# An antibody Fv against ribosomal protein bL21

The target is large ribosomal subunit protein bL21 from the Microgenomates group.

Target sequence: MKYAVMAISGSQYLVEESKQYTVDRLKAKEGDKLNSNQVLLIVDDKSVKIGQPLVKDAKIEYKVIKHYKGKKLRVFTYKAKSRYRRRIGFRPYLTDIQILKISTATKAKK

Starting design, each chain numbered sequentially: VH: EVQLQQSGAELVKPGASVKLSCTASGFGITNYLIHWVKQRPEQGLEWIGRIFPAFNLIKYDPKFQGKATITADTSSNAAYLQLSSLTSEDTAVYFCARLEDARFYWGQGTLVTVSS VL: DIVLTQSPASLAVSLGQRATISCRASESLIDDGEKDLHWYQQKPGQPPKLLIYRASNLESGIPTRFSGSGSRTDFTLTINPVEADDVATYYCQQSKSSLRAFGGGTKLEIK

The predicted pose of the binder on its target:
């Protein structure tokens, strides 16, 4: 078992190796493999490593699967001079990623 | 001082359930793996399972699937082991343990006696 | 599942002599360059107490007469010299698998 808390695109995600996650749109290209050191916590069967704020020498390898627009969301705004019922349509730009590997250099061979 | 304090001895009837507690002092359980181990009278140690309370990540030995239920309550700083459908085979001392870098640091144990 | 086989099941040793306890694993306990085997002492009415971690590292506060050795599948706990306070049962435990396993235990007695 290996899990991590990853900070990406302004949010934190509990991630597991080989699983996919939807995050806010990334600039990377579909199919890109990337590494992140924005690791706040790693837990496996032997230990828990808590970042202060980042886990030292931690790395998450992930792959960009696709970019897309999410479902339409309804956003309400309030204005003192107008009716409350003003509606604004919005679709978030999203990226699906797949976690490939969660590691630390000190736990790696060598 | 880092310590796990377990609830007191239990005398229970066959077919009943019991819930054992393991309360941490000197540390918060949220970001630690808490394990449970069974030891029948004058016998060896059997691993039951573990929990990571921060994300409620629970794993059991298949032998205890359906028998044991592991939970945690971070507001009480405690982990719990519930045993169901008790039989004489469940008479044992039950230990909780904190995992630190692959190593177990144990509570004092709770004796459960199932009277027939 | 990883099976740990301890031998002997019971051992009687004279004060001042050496005790040797064996733990054999059904598969290698090497994981990321570490030896995922640990030794615990348990006295009657007490919880287990950690002696040796990762095969050979002495836990803080444990006397140097306790030592561990071995690699892969074959591990040894050595107590030298044996003292009266060492009467206990000793367990090996593996941490390579998420399904933890303990050896069957070795009871040490004074001859």
């Amino acid at each position: 078992m290996k899990y991590a808390v990853m900070a990406i695109s302004g949010s934190q995600y509990l991630v597991e190796e080989s699983k996919q996650y939807t995050v806010d749109r990334l600039k990377a290209k579909e199919g890109d493999k990337l590494n992140s050191n924005q690791v706040l916590l790693i837990v496996d069967d032997k230990s828990v490593k808590i970042g202060q704020p980042l886990v030292k020498d931690a790395k998450i390898e992930y792959k960009v699967i696709k970019h897309y627009k999410g479902k339409k969301l309804r956003v309400f705004t309030y204005k003192a001079k107008s009716r409350y019922r003003r509606r604004i349509g919005f679709r978030p730009y999203l990226t699906d990623i797949q976690i490939l590997k969660i590691s630390t250099a000190t736990k790696a061979k060598k | 001082e880092v310590q796990l304090q377990q609830s007191g001895a239990e005398l229970v009837k066959p077919g009943a359930s019991v819930k054992l507690s393991c309360t941490a002092s000197g540390f918060g359980i949220t970001n630690y793996l808490i394990h449970w181990v069974k030891q029948r009278p004058e016998q060896g140690l059997e691993w039951i399972g573990r929990i990571f309370p921060a994300f409620n990540l629970i794993k059991y030995d298949p032998k205890f699937q359906g028998k044991a239920t592991i939970t945690a309550d971070t507001s009480s700083n405690a982990a719990y082991l519930q045993l169901s459908s008790l039989t004489s085979e469940d008479t044992a001392v039950y230990f909780c343990a904190r995992l630190e870098d692959a190593r177990f640091y144990w509570g004092q144990g709770t004796l459960v006696t199932v009277s027939s | 599942d990883i099976v740990l086989t301890q031998s002997p099941a019971s051992l009687a040793v004279s004060l001042g002599q050496r005790a040797t306890i064996s733990c054999r694993a059904s598969e290698s306990l090497i994981d990321d360059g570490e030896k995922d085997l640990h030794w615990y002492q348990q006295k009657p009415g007490q919880p287990p107490k950690l002696l040796i971690y990762r095969a050979s590292n002495l836990e803080s506060g444990i006397p140097t007469r306790f030592s561990g050795s071995g690699s892969r599948t074959d591990f040894t706990l050595t107590i030298n010299p044996v003292e009266a306070d060492d009467v206990a049962t000793y367990y090996c435990q593996q941490s390579k698998s998420s399904l933890r396993a303990f050896g069957g235990g070795t009871k040490l007695e004074i001859k």

Every structure here was computed, and every binding outcome was inferred from those structures rather than measured.

## The CDR3 loops and light CDR1

The heavy D101→E variant was predicted to bind far worse than the starting design, the first incumbent. In CDR-H3, D101 had only grazed target K46, S47 and K107, yet with glutamate the complex could not be modelled reliably. The edit kept the charge and added just one methylene, and such faint contacts did not explain the loss.

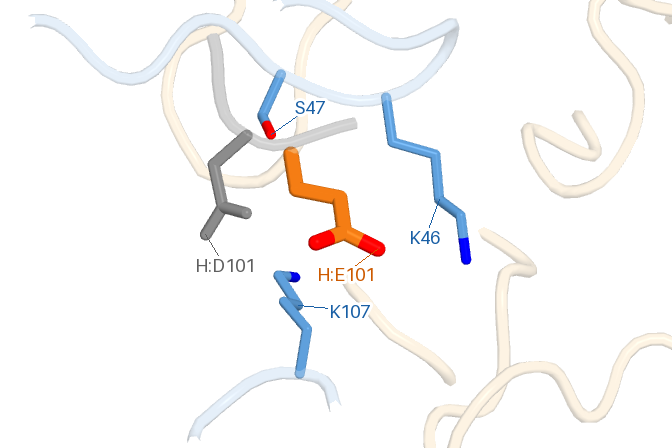
Heavy D101→E overlaid on the incumbent's pose near target K46, S47 and K107, with the old side chain gray, the new one orange and target residues blue. Dashes in these pictures mark polar contacts in a single prediction; the text counts only contacts that most of the models share.

In a word, the prediction for light D32→E + S95→L + R100→W was worse. E32 in CDR-L1 gained a contact with target T106, and L95 in CDR-L3 settled against target K46, which serine had only brushed. However, W100 lost arginine's hydrogen bond to the backbone of target D45, and light S98 also left that residue. Losing hold of D45 may have outweighed the gains.

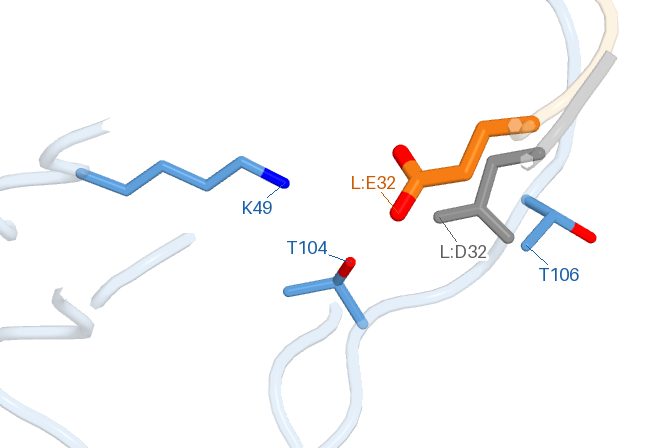
Light D32→E near target K49, T104 and T106, with the incumbent overlaid on the variant's pose.

Carrying light S98→R + R100→W, the binder fell far below the incumbent in predicted binding. Both CDR-L3 residues had touched target D45, and no dependable pose emerged once they were replaced. An arginine two positions earlier apparently could not stand in for R100.

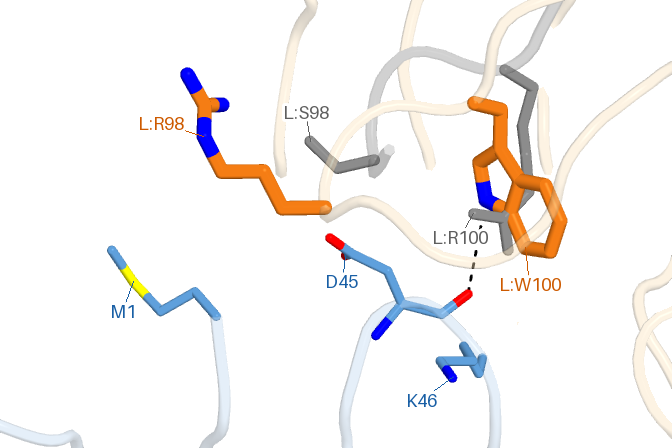
Light S98→R + R100→W beside target M1, D45 and K46.

## Around target V43 and D45

The heavy L33→N variant was expected to bind far worse. L33 in CDR-H1 had rested on V43 and V48, two target strand residues, and asparagine left the pose uncertain. Valine side chains offer an amide no hydrogen bonds, so the edit probably spoiled a hydrophobic contact.

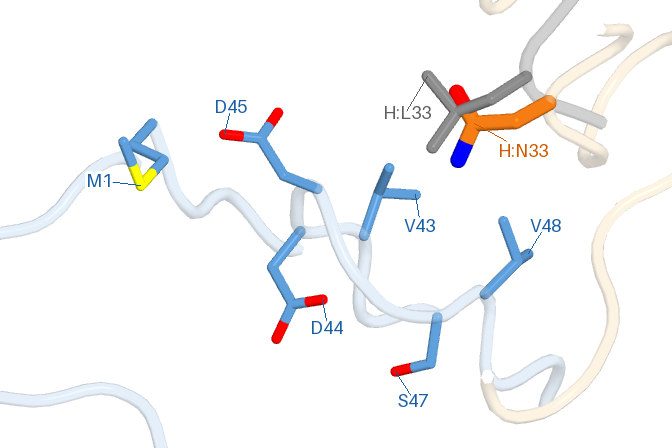
Heavy L33→N near target V43, D45 and V48.

For light S98→R alone, the computed verdict was worse. Arginine kept serine's contact with target D45 and added a salt bridge, but light R100 lost its hydrogen bond to the same residue's backbone. The two arginines may have competed, a reminder that a new salt bridge need not be a net gain.

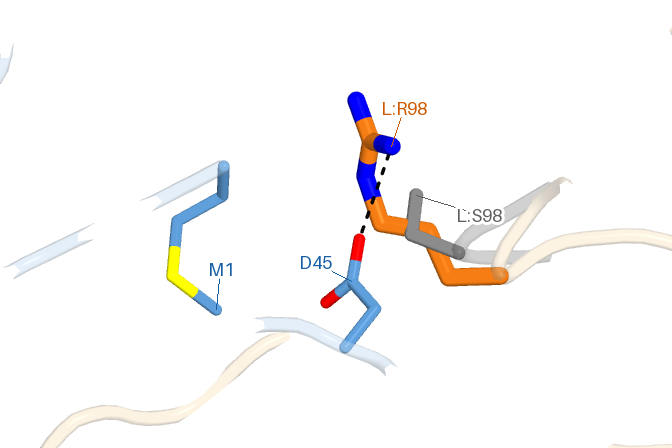
Light S98→R beside target M1 and D45.

## The heavy chain and the target's strands

With heavy F52→M, the binder greatly underperformed the incumbent in the predictions. F52 in CDR-H2 had covered target L41, V43 and V48, whereas methionine gave no trustworthy pose. Being hydrophobic was apparently not enough, perhaps because this patch needed a broad, rigid ring.

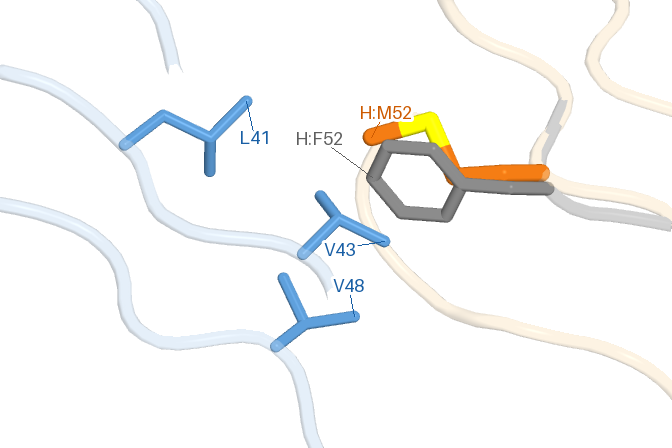
Heavy F52→M at target L41, V43 and V48.

The heavy F52→P variant was also predicted to bind far worse. The contacts with target L41, V43 and V48 again gave way to an uncertain pose. Like methionine, proline lacks an aromatic face, and it may also have distorted the loop.

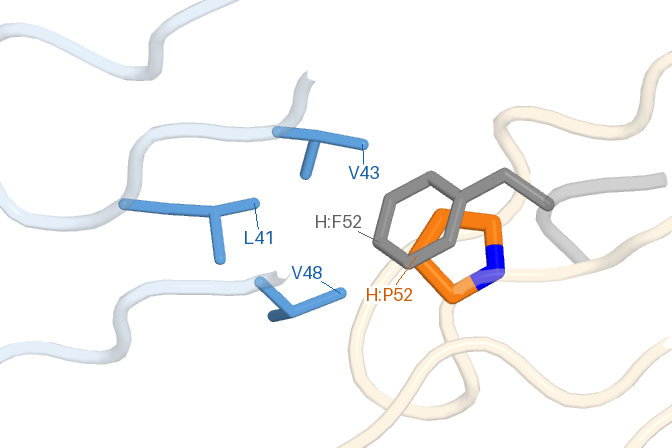
Heavy F52→P at target L41, V43 and V48.

Heavy N31→E + L57→F + L99→G came out far worse in the modelling. The original residues had touched target I50, Y3 and K46, respectively, and the variant could not be placed reliably. A charge beside isoleucine, a bulkier CDR-H2 residue or a floppier CDR-H3 could each have been responsible.

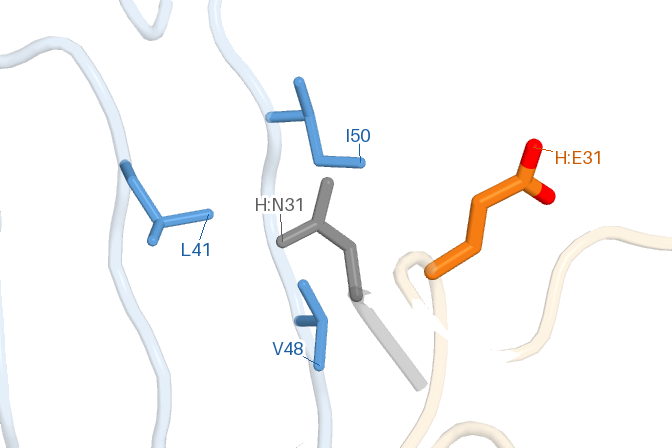
Heavy N31→E near target L41, V48 and I50.

The binder bearing heavy L57→Q + light S98→W trailed the incumbent badly in predicted binding. L57 had leaned on target Y3 and S98 on target D45, but the variant found no convincing pose. Glutamine may have been too polar, or tryptophan too large.

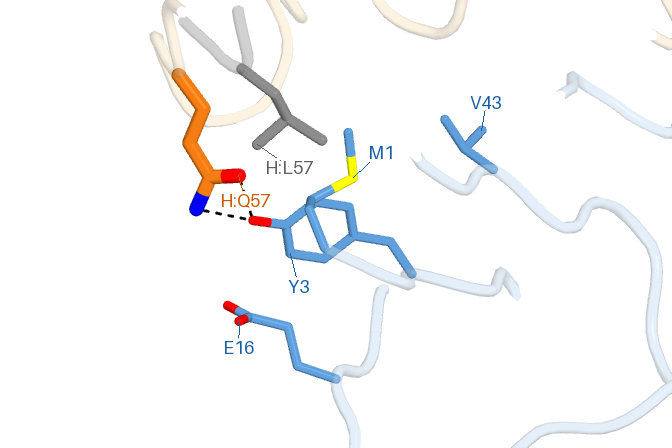
Heavy L57→Q near target M1, Y3, E16 and V43.

The heavy L33→F + L57→I variant was expected to bind far worse. The leucines had met target V43 and V48, and target Y3, respectively, and their replacements left the pose unresolved. Both edits preserved hydrophobicity, suggesting that shape mattered at one position or both.

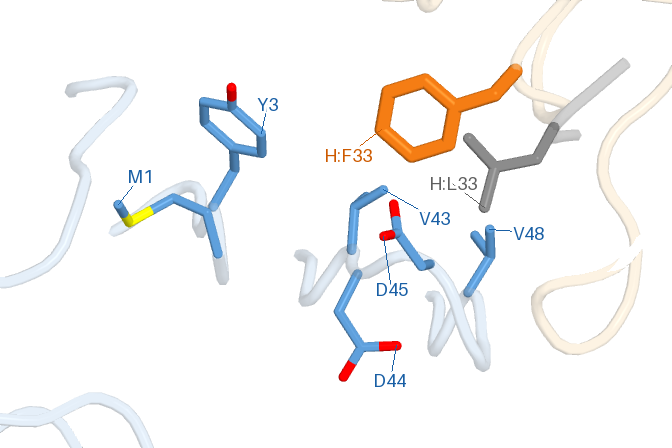
Heavy L33→F near target Y3, V43, D45 and V48.

The forecast for heavy F55→S + light D31→N was far worse. F55 in CDR-H2 had lain against target V5 and L14, while D31 in CDR-L1 had formed a salt bridge with target K46. The edits removed a ring and a charge together, and either loss could explain why no reliable pose remained.

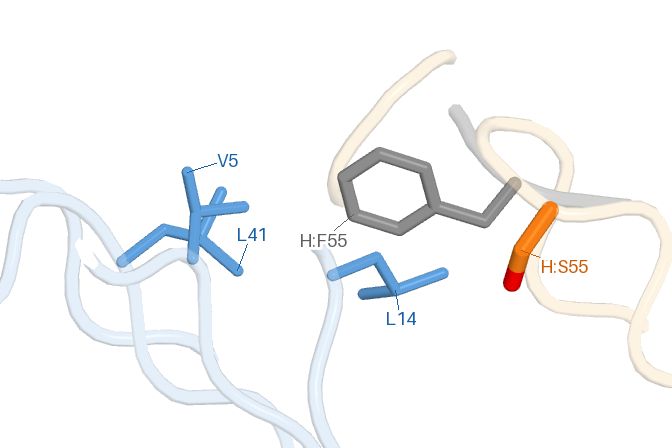
Heavy F55→S overlaid on the incumbent's pose at target V5, L14 and L41.

## The target's D45–K46 loop and its flanks

With heavy L99→N, the binder outperformed the incumbent in predicted binding and took its place. Leucine in CDR-H3 had merely rested against target K46, whereas asparagine hydrogen-bonded to its backbone, which plausibly fixed the loop more precisely. Heavy L33 also gained contact with K46. The gain came even though light R54 now lay near that like-charged lysine and light R100 lost its hydrogen bond to target D45, so that bond was evidently dispensable here.

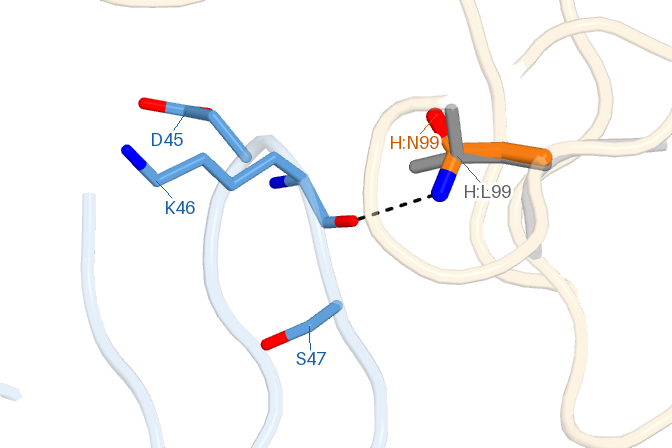
Heavy L99→N beside target D45, K46 and S47.

The heavy F55→Y + light R54→E variant was predicted to bind far worse than this new incumbent. F55 had been touching target V5, L14 and L41, and R54 in CDR-L2 had sat near target K46. Reversing that charge might have relieved repulsion, yet no credible pose emerged. Tyrosine's hydroxyl may have suited the nonpolar patch poorly, or R54 may have had a role the contacts did not reveal.

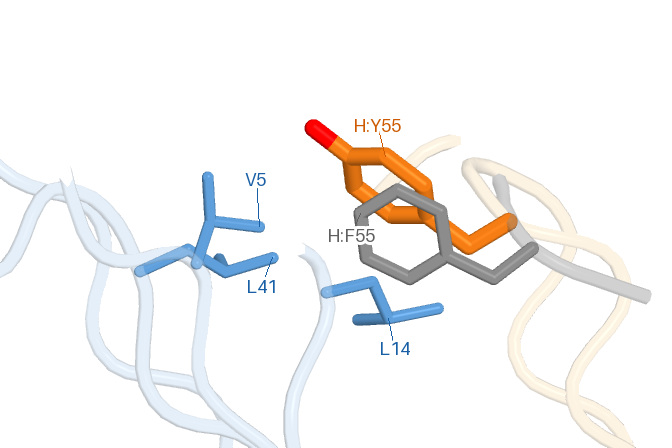
Heavy F55→Y at target V5, L14 and L41.

In a word, the prediction for heavy R50→K + F104→L was better, and both edits joined the incumbent. Lysine in CDR-H2 kept arginine's salt bridge to target D45, added a hydrogen bond to its backbone, and nestled against target M1 and D45. Position 104 in CDR-H3 made no lasting target contact before or after. The slimmer lysine offered the visible explanation, but an indirect effect of L104 could not be excluded.

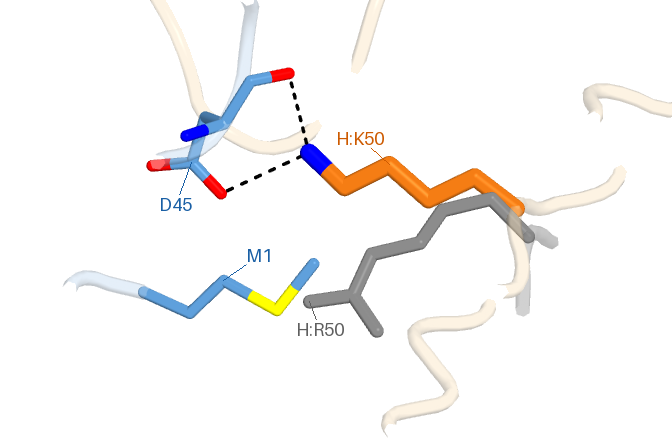
Heavy R50→K beside target M1 and D45.

Carrying heavy L33→T + light E34→D + R54→E, the binder fell far short of the incumbent in predicted binding. L33 had touched target K46 and V48, E34 had no stable target partner, and R54 remained near K46. The variant's pose was unreliable. Threonine may have been too short and polar, although R54→E had now appeared in two large losses and was also a suspect.

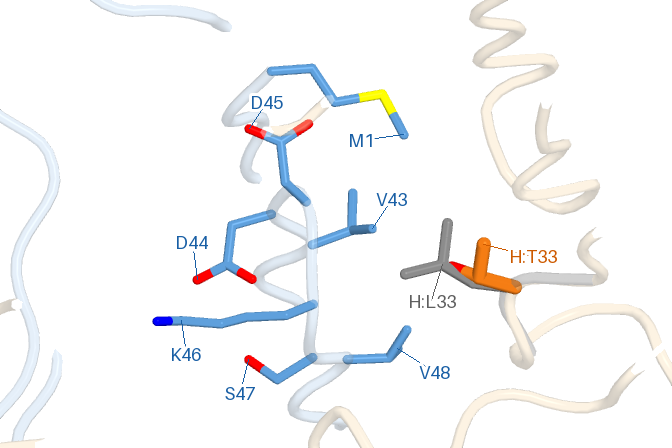
Heavy L33→T overlaid on the incumbent's pose near target V43, K46 and V48.

## The CDR1 loops and light CDR3

The heavy N31→Y + light D32→E + S95→L variant was expected to bind better and became the incumbent. Asparagine in CDR-H1 had reached only target I50, while tyrosine covered both L41 and I50. Light position 32 traded a faint contact with target T106 for one with K107, and position 95 still only skimmed target K46. Heavy L33 and light D36 stopped packing against K46, though D36 kept its salt bridge.

Wider hydrophobic coverage by Y31 was the likeliest benefit, but it was never tested alone. The same light-chain edits had earlier fared worse alongside R100→W, which cast suspicion on that tryptophan, although the backgrounds differed.

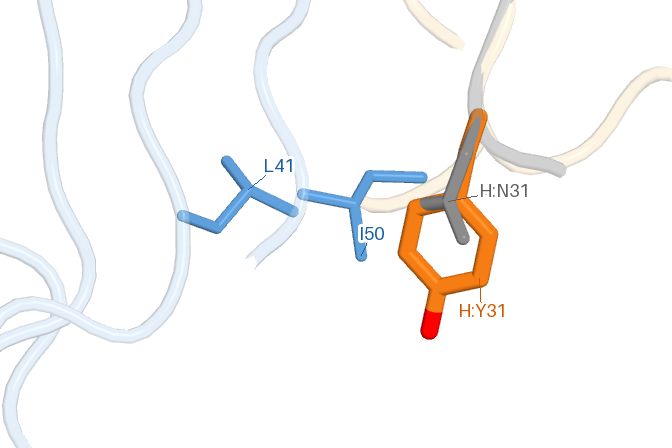
Heavy N31→Y at target L41 and I50.

## The whole interface

The best design carried heavy N31→Y + R50→K + L99→N + F104→L and light D32→E + S95→L. It had a confidently modelled interface and was predicted to bind far better than the start.

Final sequence: VH: EVQLQQSGAELVKPGASVKLSCTASGFGITYYLIHWVKQRPEQGLEWIGKIFPAFNLIKYDPKFQGKATITADTSSNAAYLQLSSLTSEDTAVYFCARNEDARLYWGQGTLVTVSS VL: DIVLTQSPASLAVSLGQRATISCRASESLIDEGEKDLHWYQQKPGQPPKLLIYRASNLESGIPTRFSGSGSRTDFTLTINPVEADDVATYYCQQLKSSLRAFGGGTKLEIK

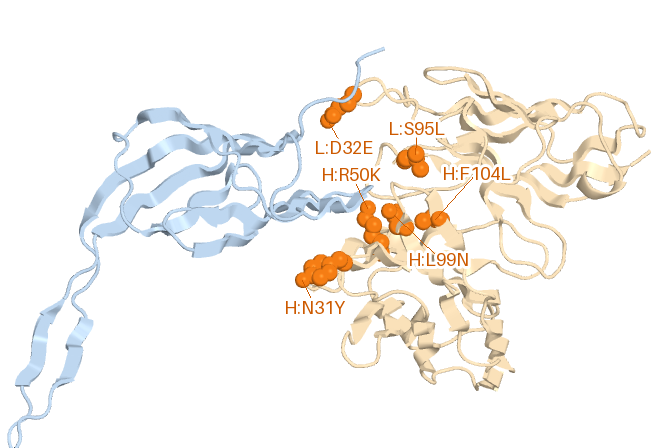
The final complex, with the target pale blue, the binder pale orange and side chains that differ from the start as orange spheres.

On the target's strands, the predictions favored closely fitted hydrophobic side chains from the heavy chain: F52 over V43 and V48, F55 over V5, L14 and L41, and Y31 over L41 and I50. Heavy L33 against target V48 and heavy L57 against target M1 and Y3 completed that surface.

At the target's loop, they favored complementary charges and backbone hydrogen bonds. Target D45 paired with heavy K50, with the small light S98 alongside. Target K46 took salt bridges from light D31 and D36, while its backbone bonded to heavy N99 and to the backbone of heavy A102.

The predictions argued against replacing heavy F52 with methionine or proline, making heavy L33 polar, lengthening heavy D101 and putting arginine at light 98. Changes at heavy 55 and 57, light R54→E and light R100→W also looked risky, though these were only tested alongside other edits.